Engineer: The target is a four-helix bundle protein from Acidobacteriota, possibly a single domain of it.

Target sequence: MSIESEQLKERTMRFGLDVLCLIDTFPRTIAGDLVSRQIAKSATSVAANYRATCVARSRAEFIAKLGLVFEEADESEFWLDVAHRKPFGDRTEVKRIHLEARELRAIFGRSLGTARANAKRPRSVTNNQITK

Starting minibinder: MKTENQKALIKSAKKVLKEDKENLPEELREFIEKIASGDLDPKKKKKRKKYKKAYKKFLKKAYKNDGFKSRAGRKAAIVFAIDLEDLEKELKQ

Structure prediction before any mutation:
Amino acid sequence: MSIESEQLKERTMRFGLDVLCLIDTFPRTIAGDLVSRQIAKSATSVAANYRATCVARSRAEFIAKLGLVFEEADESEFWLDVAHRKPFGDRTEVKRIHLEARELRAIFGRSLGTARANAKRPRSVTNNQITK
Amino acid sequence: MKTENQKALIKSAKKVLKEDKENLPEELREFIEKIASGDLDPKKKKKRKKYKKAYKKFLKKAYKNDGFKSRAGRKAAIVFAIDLEDLEKELKQ
């Protein structure tokens, strides 16, 4: 297990926890309740699916799990954008965590692209690389 | 002349129809189709409130039963509910 992989496991866990704390600041309205439920699921799923990616037993499983991580990061960014634009929630924390969701989405998008490119080549490369 | 809330609601109504039209009860589909065409005041306030209540009940049931066929459909359904709430607040003032 690489240092980068361990750091990213911790980072995605923190993201999930930060979102769970953030939704406590959302208003008790229909919109607040709906978005709170959706983002709690997507943000914690980023962390859970990334851990599954780290223990993938094949290149195909790795790509599939990493695709789920990307999708959940993208959905998290979507709901944070909604919270930003309404607006609702703690404004500083919504902005900070929204930027983190965008950054995680970009990291996993690049990683997914690299993993798919490597699947088209003869096997001679480690799977542990996470690009910037 | 449409407000930003009216424009948003029309857009989200069109998205619901694109993603989830066949899962809507006929009456709700007709309601959403009228909104998507720009008819944001479909006859009377009483009918609009009735359909809003019916849509919230539909959404709550679909949520409980995991009844959305896709991520895009789920997102569209929820955004439409949010936009409908915003329009109703605007119309009260």
């Amino acid at each position: 297990m690489s240092i980068e992989s361990e750091q990213l496991k911790e980072r995605t866990m923190r993201f999930g926890l930060d979102v769970l704390c953030l939704i406590d600041t959302f208003p008790r309205t229909i919109a607040g309740d709906l978005v709170s439920r959706q983002i709690a699921k997507s943000a914690t799923s980023v962390a859970a699916n990334y851990r599954a990616t780290c223990v993938a037993r094949s290149r195909a499983e790795f790509i599939a799990k990493l695709g789920l991580v990307f999708e959940e990061a993208d959905e998290s960014e979507f709901w944070l954008d909604v919270a930003h634009r309404k607006p609702f929630g703690d404004r500083t924390e919504v902005k900070r965590i929204h930027l983190e969701a965008r950054e995680l989405r970009a990291i996993f998008g690049r990683s997914l692209g690299t993993a798919r490119a490597n699947a088209k080549r003869p096997r001679s490369v480690t799977n542990n690389q996470i690009t910037k | 002349m449409k407000t930003e809330n009216q424009k948003a609601l029309i857009k989200s109504a069109k998205k619901v129809l694109k993603e989830d039209k066949e899962n809507l009860p006929e009456e709700l589909r007709e309601f959403i189709e009228k909104i998507a065409s720009g008819d944001l005041d479909p006859k009377k306030k009483k009918k609009r409130k009735k359909y809003k209540k019916a849509y919230k009940k539909f959404l709550k049931k679909a949520y409980k039963n995991d009844g959305f066929k896709s991520r895009a459909g789920r997102k569209a359904a929820i955004v439409f509910a949010i936009d409908l709430e915003d329009l109703e607040k605007e119309l009260k003032q």

All structures and outcomes here are computed, not measured.

The first mutant is I82→E. Binder I82 rests against target A31 and K86. How does it fare?

Analyst: It ranks far lower, with no reliable docking predicted. Glutamate could pair with lysine, but burying its charge beside target A31 probably costs more.

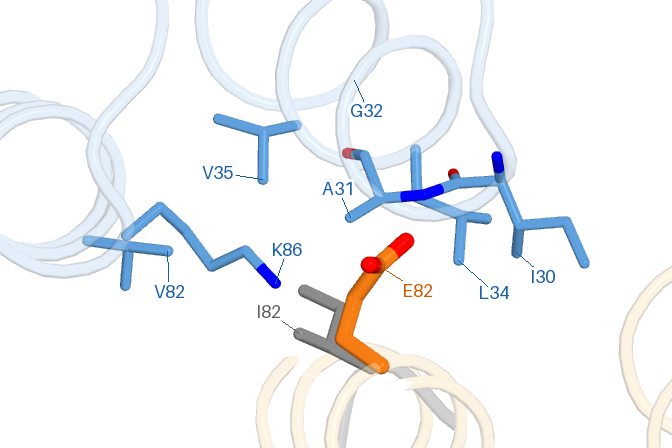
I82→E near target A31 and K86, with the old side chain gray, the new one orange and the target blue. Throughout, dashed lines are the polar contacts of just the one model drawn; the text follows the consensus of the predictions, so the two can differ.

Engineer: What about R74→K + V79→A + I82→L? Besides I82, that alters binder R74, which hydrogen-bonds to target Q38 and pairs with target E75, and binder V79, which touches target F78.

Analyst: It underperforms badly in silico, and its placement is uncertain. Even conservative changes alter reach and shape, though none can be blamed individually.

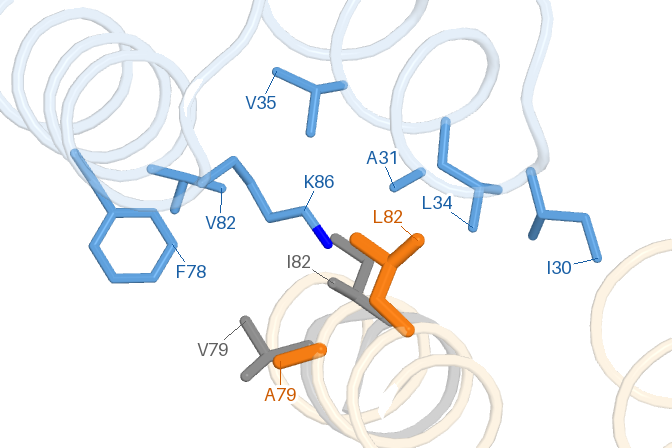
I82→L and V79→A near target A31, F78 and K86.

Engineer: And R71→Y + K75→I + E85→L? Binder R71 forms salt bridges with target E71, E72 and E75. Binder K75 lies against target E75, F78 and W79, while binder E85 touches target I30 and hydrogen-bonds to the backbone of target A31.

Analyst: This is a much poorer predicted binder, without a dependable pose. Removing positive charges opposite an acidic patch is a plausible cause.

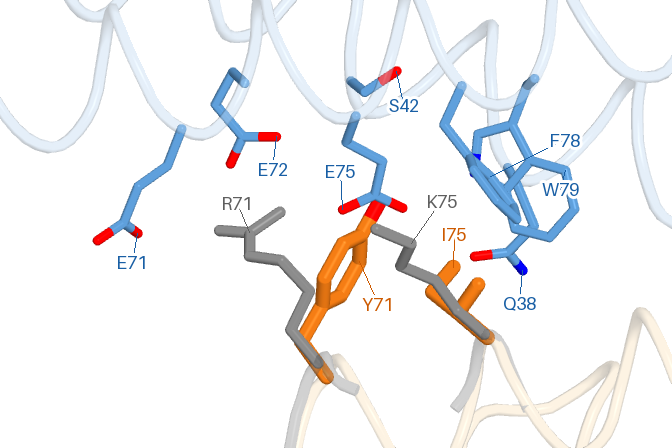
R71→Y and K75→I near target E71, E72, E75 and F78.

Engineer: Take Y63→F + R71→A + D86→N. Binder Y63 packs against and hydrogen-bonds to target R37, R71 meets the target's glutamates, and binder D86 pairs with target K86.

Analyst: It ranks far lower and finds no convincing position. It removes a hydroxyl and the charges behind several salt bridges, so the cause is unresolved.

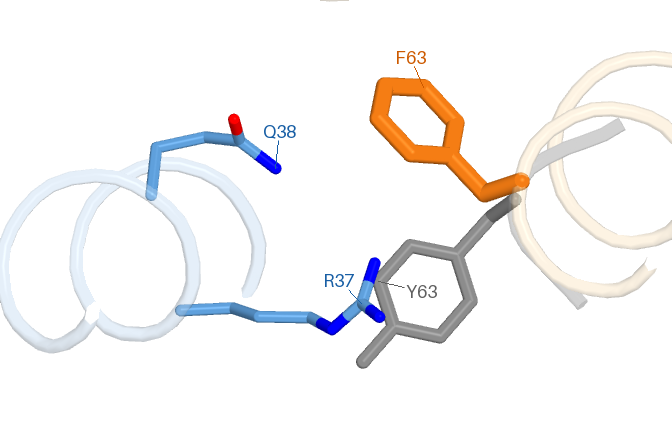
Y63→F near target R37 and Q38.

Engineer: How about L59→E + R71→D + E85→L? Binder L59 contacts target L34, and the others are the glutamate-pairing arginine and the backbone-bonding glutamate.

Analyst: It underperforms the starting design in silico. Binder E59 makes no lasting contact, and L85 touches target I30 without the hydrogen bond. Binder D71 sits near target E75, likely turning attraction into repulsion.

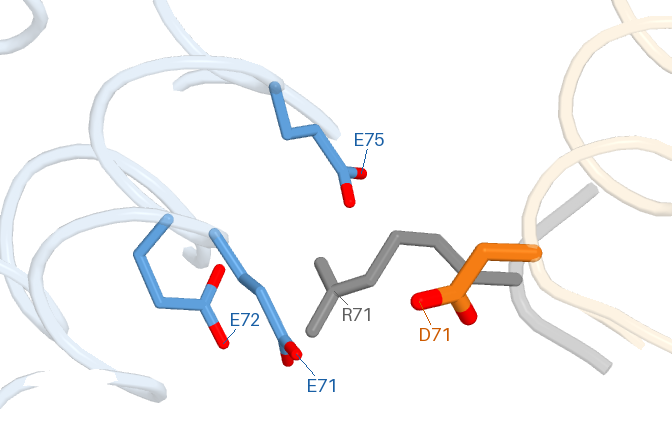
R71→D beside target E71, E72 and E75.

Engineer: What does Y63→A do, replacing the tyrosine against target R37?

Analyst: It ranks higher and becomes the baseline. The backbone of binder A63 hydrogen-bonds to target Q38, and binder R71 gains packing against target E71. The tyrosine is evidently dispensable, and removing it may let the helices settle closer.

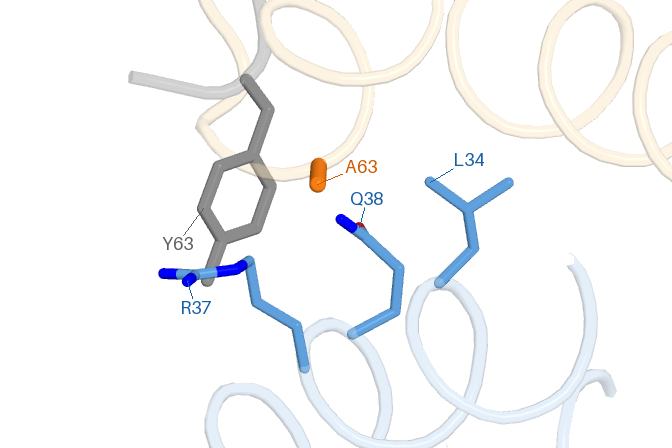
Y63→A near target L34, R37 and Q38.

Engineer: On that baseline, consider L59→F + R71→K + E85→K. Binder L59 touches target L34, R71 engages the acidic patch, and E85 now bonds to the backbone of target I30 and A31.

Analyst: It is a far poorer predicted binder, with no trustworthy pose. Lysine cannot accept backbone hydrogen bonds as glutamate does, and it may bridge the acidic patch less well than arginine.

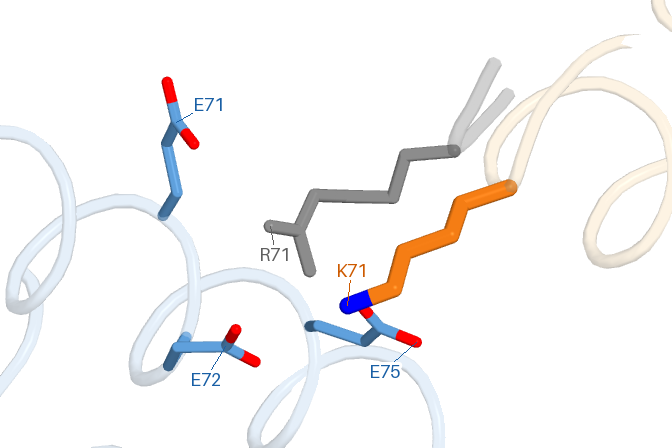
R71→K facing target E71, E72 and E75.

Engineer: And A63→D + R74→L + K75→F? Binder A63 and R74 bond to target Q38, and R74 also pairs with target E75. Binder K75 now pairs with target D74 and lies against target E75 and F78.

Analyst: It ranks much lower, and the docking is unresolved. Adding an acid while removing positive charges probably suits this acidic surface poorly.

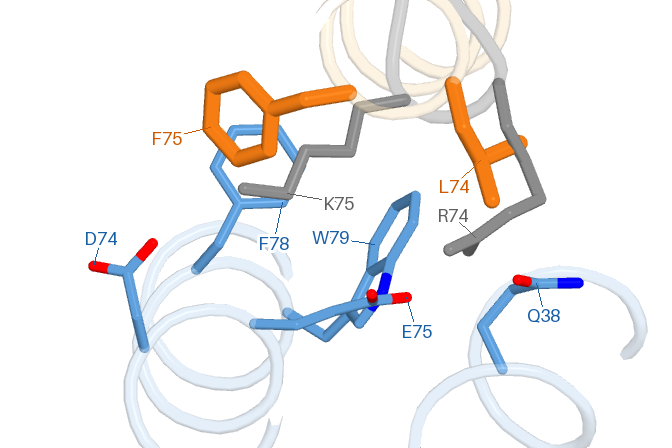
K75→F and R74→L near target Q38, D74, E75 and F78.

Engineer: What about A63→G + K75→A + L91→I? Binder A63 and K75 have those same contacts, while L91 has no persistent partner.

Analyst: It underperforms heavily in silico, lacking a credible pose. Glycine may loosen the helix, and alanine would leave target F78 less covered.

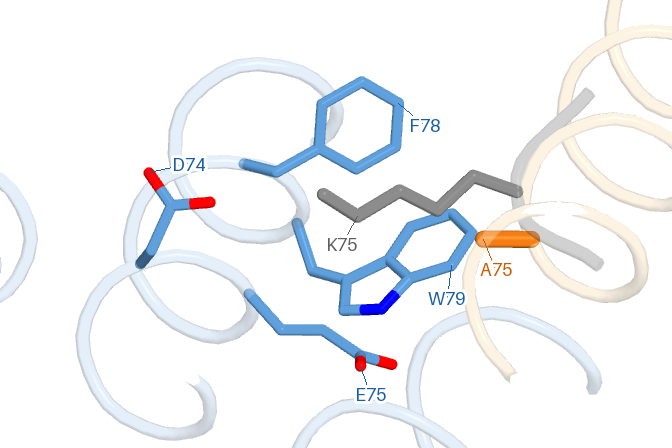
K75→A near target D74, E75, F78 and W79.

Engineer: Consider R71→K + K75→E + I78→S. Binder R71 and K75 face the target's acids, and I78 nestles against target L34, Q38 and W79.

Analyst: It ranks far lower, with no secure placement. The new glutamate would face like charges, and serine is probably too small and polar to replace isoleucine there.

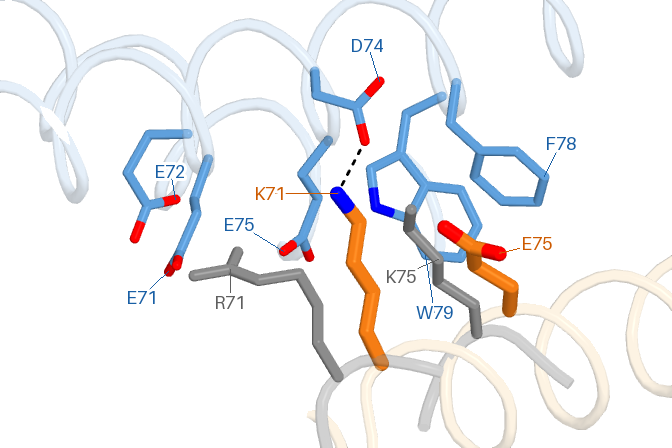
R71→K and K75→E near target E71, E72, D74 and E75.

Engineer: And R74→K + I82→L + E85→K? These binder residues meet target Q38 and E75, A31 and K86, and I30 and A31, respectively.

Analyst: The result is a much poorer predicted binder. Binder K74 only grazes target Q38, L82 retains just target K86, and K85 has no stable partner. Binder K75 gains a salt bridge to target E75, but neighboring packing thins. Lost polar anchors likely contribute.

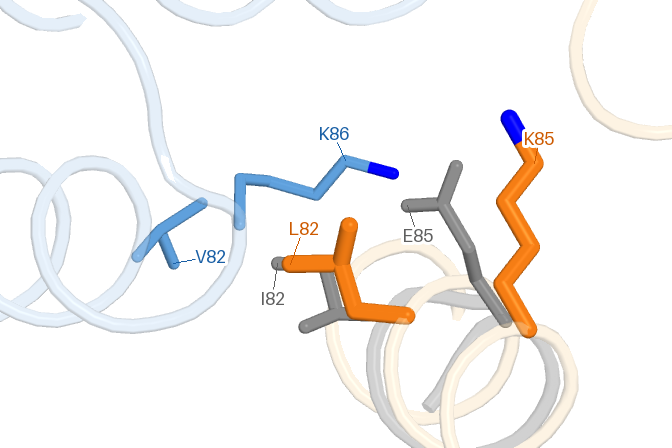
I82→L and E85→K near target V82 and K86.

Engineer: How about N65→G + I78→V + A81→E? Binder N65 brushes target Q38 and K41, I78 contacts target L34, Q38 and W79, and A81 skims target L34.

Analyst: It underperforms by a wide margin in silico, and its pose is unreliable. A charge beside the target's leucine could be costly, as could glycine in a helix.

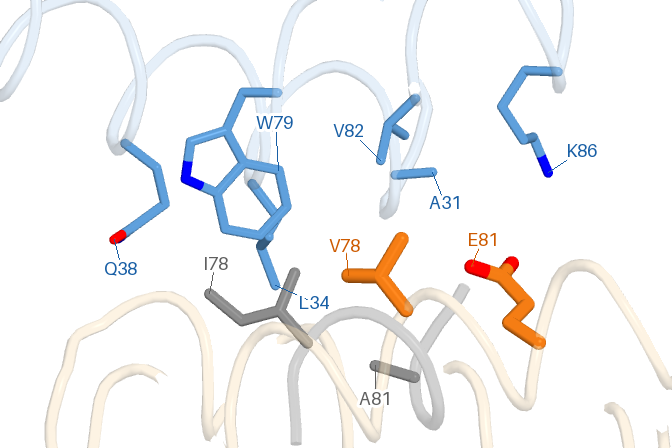
I78→V and A81→E near target L34, Q38 and W79.

Engineer: What of K64→D? Binder K64 has no consistent target contact.

Analyst: It ranks about level, so the baseline stays. The aspartate makes no lasting contact either, which probably explains why reversing the charge matters little.

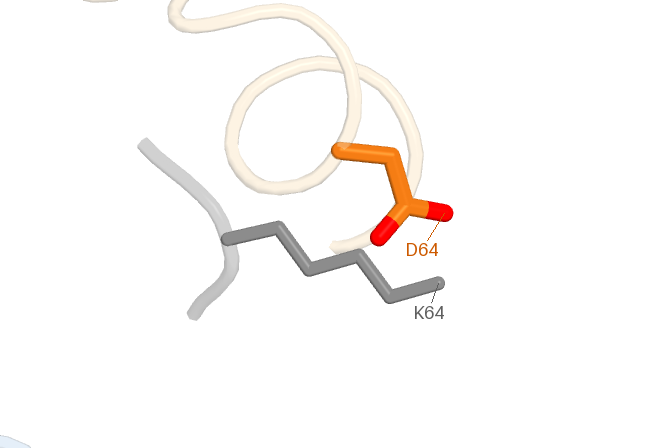
K64→D, with no target residue near enough to draw.

Engineer: Take K56→F + A63→I + I78→V. Binder K56 touched target I30 initially but has no regular partner now. A63 bonds to target Q38, and I78 meets target L34, Q38 and W79.

Analyst: It outperforms the baseline in silico and replaces it. Binder F56 covers target I30, I63 leans on target R37, and V78 keeps the isoleucine's partners. Added hydrophobic contact may help, though no change is isolated. Valine at 78 is tolerated here, which points suspicion at its earlier companions.

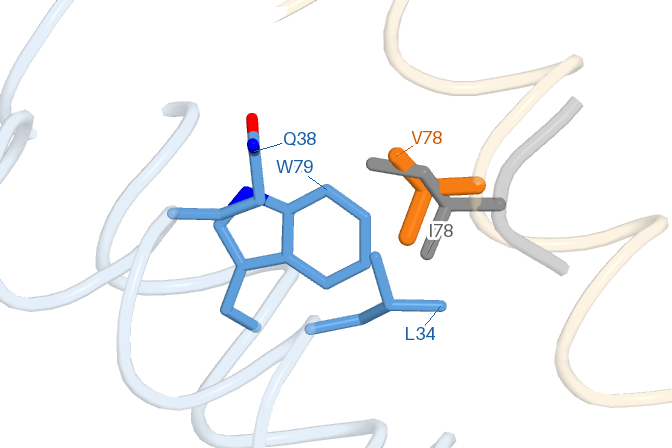
I78→V against target L34, Q38 and W79.

Engineer: From there, F56→V + K75→M + A81→V? Binder F56 covers target I30, K75 lies along target E75, F78 and W79, and A81 hardly reaches target L34.

Analyst: This is a better predicted binder, and all three changes carry forward. Binder V56 and M75 keep their predecessors' partners, while V81 packs against target L34. Methionine's flexible, nonpolar chain plausibly suits the aromatic rings. There are costs: binder I63 leaves target R37, V78 leaves target L34, R71 packs less against target E75, and K89 nears the like-charged target K86.

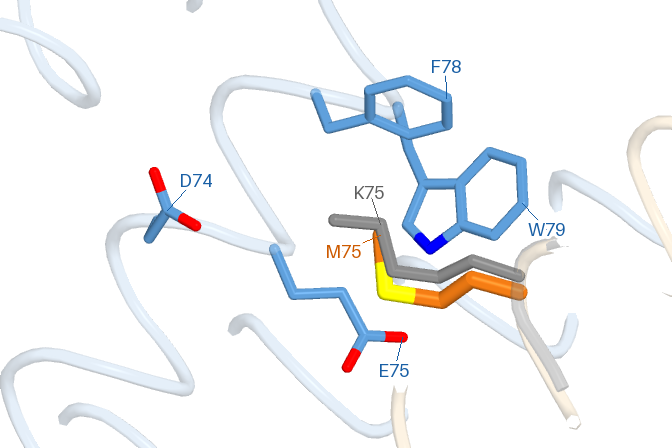
K75→M beside target E75, F78 and W79.

Engineer: And V78→R + E85→T + D86→F? Binder V78 touches target Q38 and W79, E85 meets target I30 and A31, and D86 pairs with target K86.

Analyst: It ranks far lower, with no believable docking. Arginine probably crowds a snug site, while the other changes remove acidic anchors.

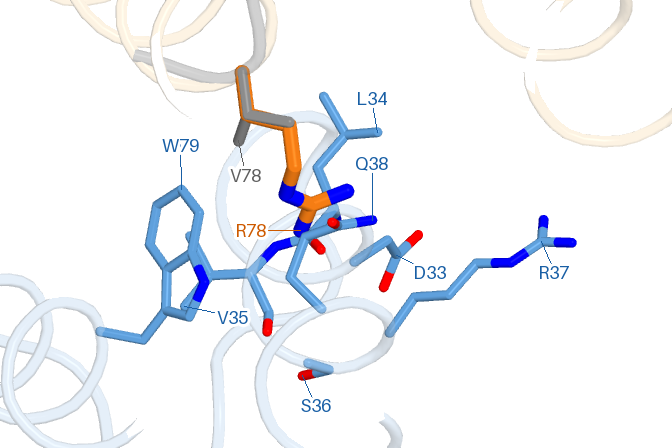
V78→R near target L34, Q38 and W79.

Engineer: What about L59→E + V79→E + V81→F? Binder L59 and V81 contact target L34, and V79 contacts target F78 and W79.

Analyst: It underperforms sharply in silico, and the binder shifts. Binder E59 merely brushes target D33, E79 has no steady partner, and F81 moves onto target I30. Binder R71 trades target E71 and E72 for D74. Charges on hydrophobic contacts, plus extra bulk, likely displace it.

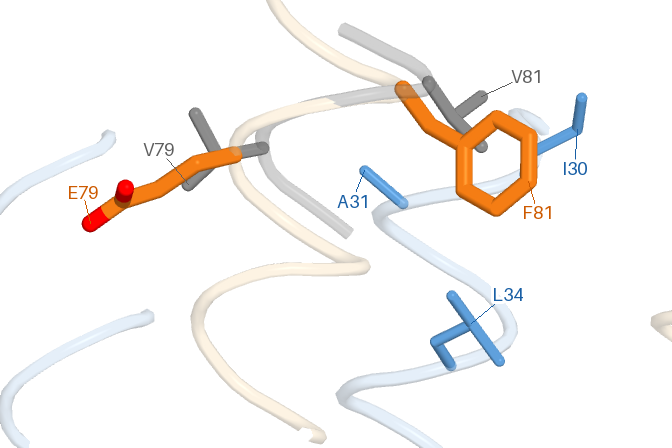
V81→F and V79→E near target I30, A31 and L34.

Engineer: Which design comes out best?

Analyst: The one carrying K56→V + Y63→I + K75→M + I78→V + A81→V. It ranks far higher than the start, with a confidently predicted interface.

Final sequence: MKTENQKALIKSAKKVLKEDKENLPEELREFIEKIASGDLDPKKKKKRKKYKKAYVKFLKKAIKNDGFKSRAGRMAAVVFVIDLEDLEKELKQ

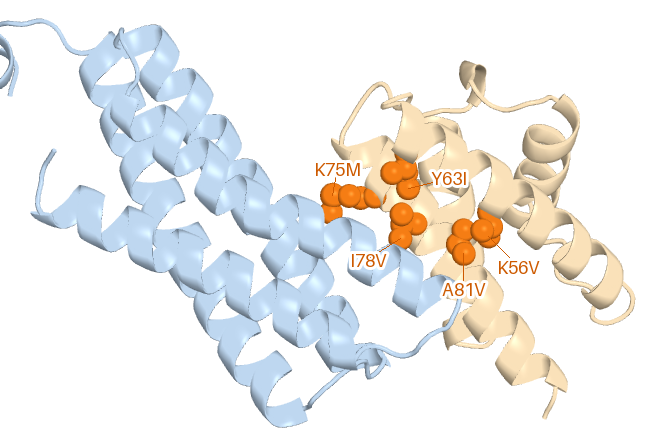
The final complex, with the target pale blue, the binder pale orange and side chains differing from the start as orange spheres.

Engineer: So what does this target want?

Analyst: The predictions favor a hydrophobic face with polar anchors, mostly on the binder's fourth helix. Binder V56, L59 and V81 cover target I30 and L34, while M75, V78 and V79 provide modestly sized nonpolar chains around target F78 and W79. They also favor arginines at binder 71 and 74 for the target's glutamates and Q38, glutamate at 85 for the backbone of target A31, and aspartate at 86 for target K86.

They disfavor acids facing the acidic patch, charges on hydrophobic contacts, and glutamate at binder 82. Lysine is a doubtful substitute for either arginine. Most changes come in groups, so these preferences are largely inferred.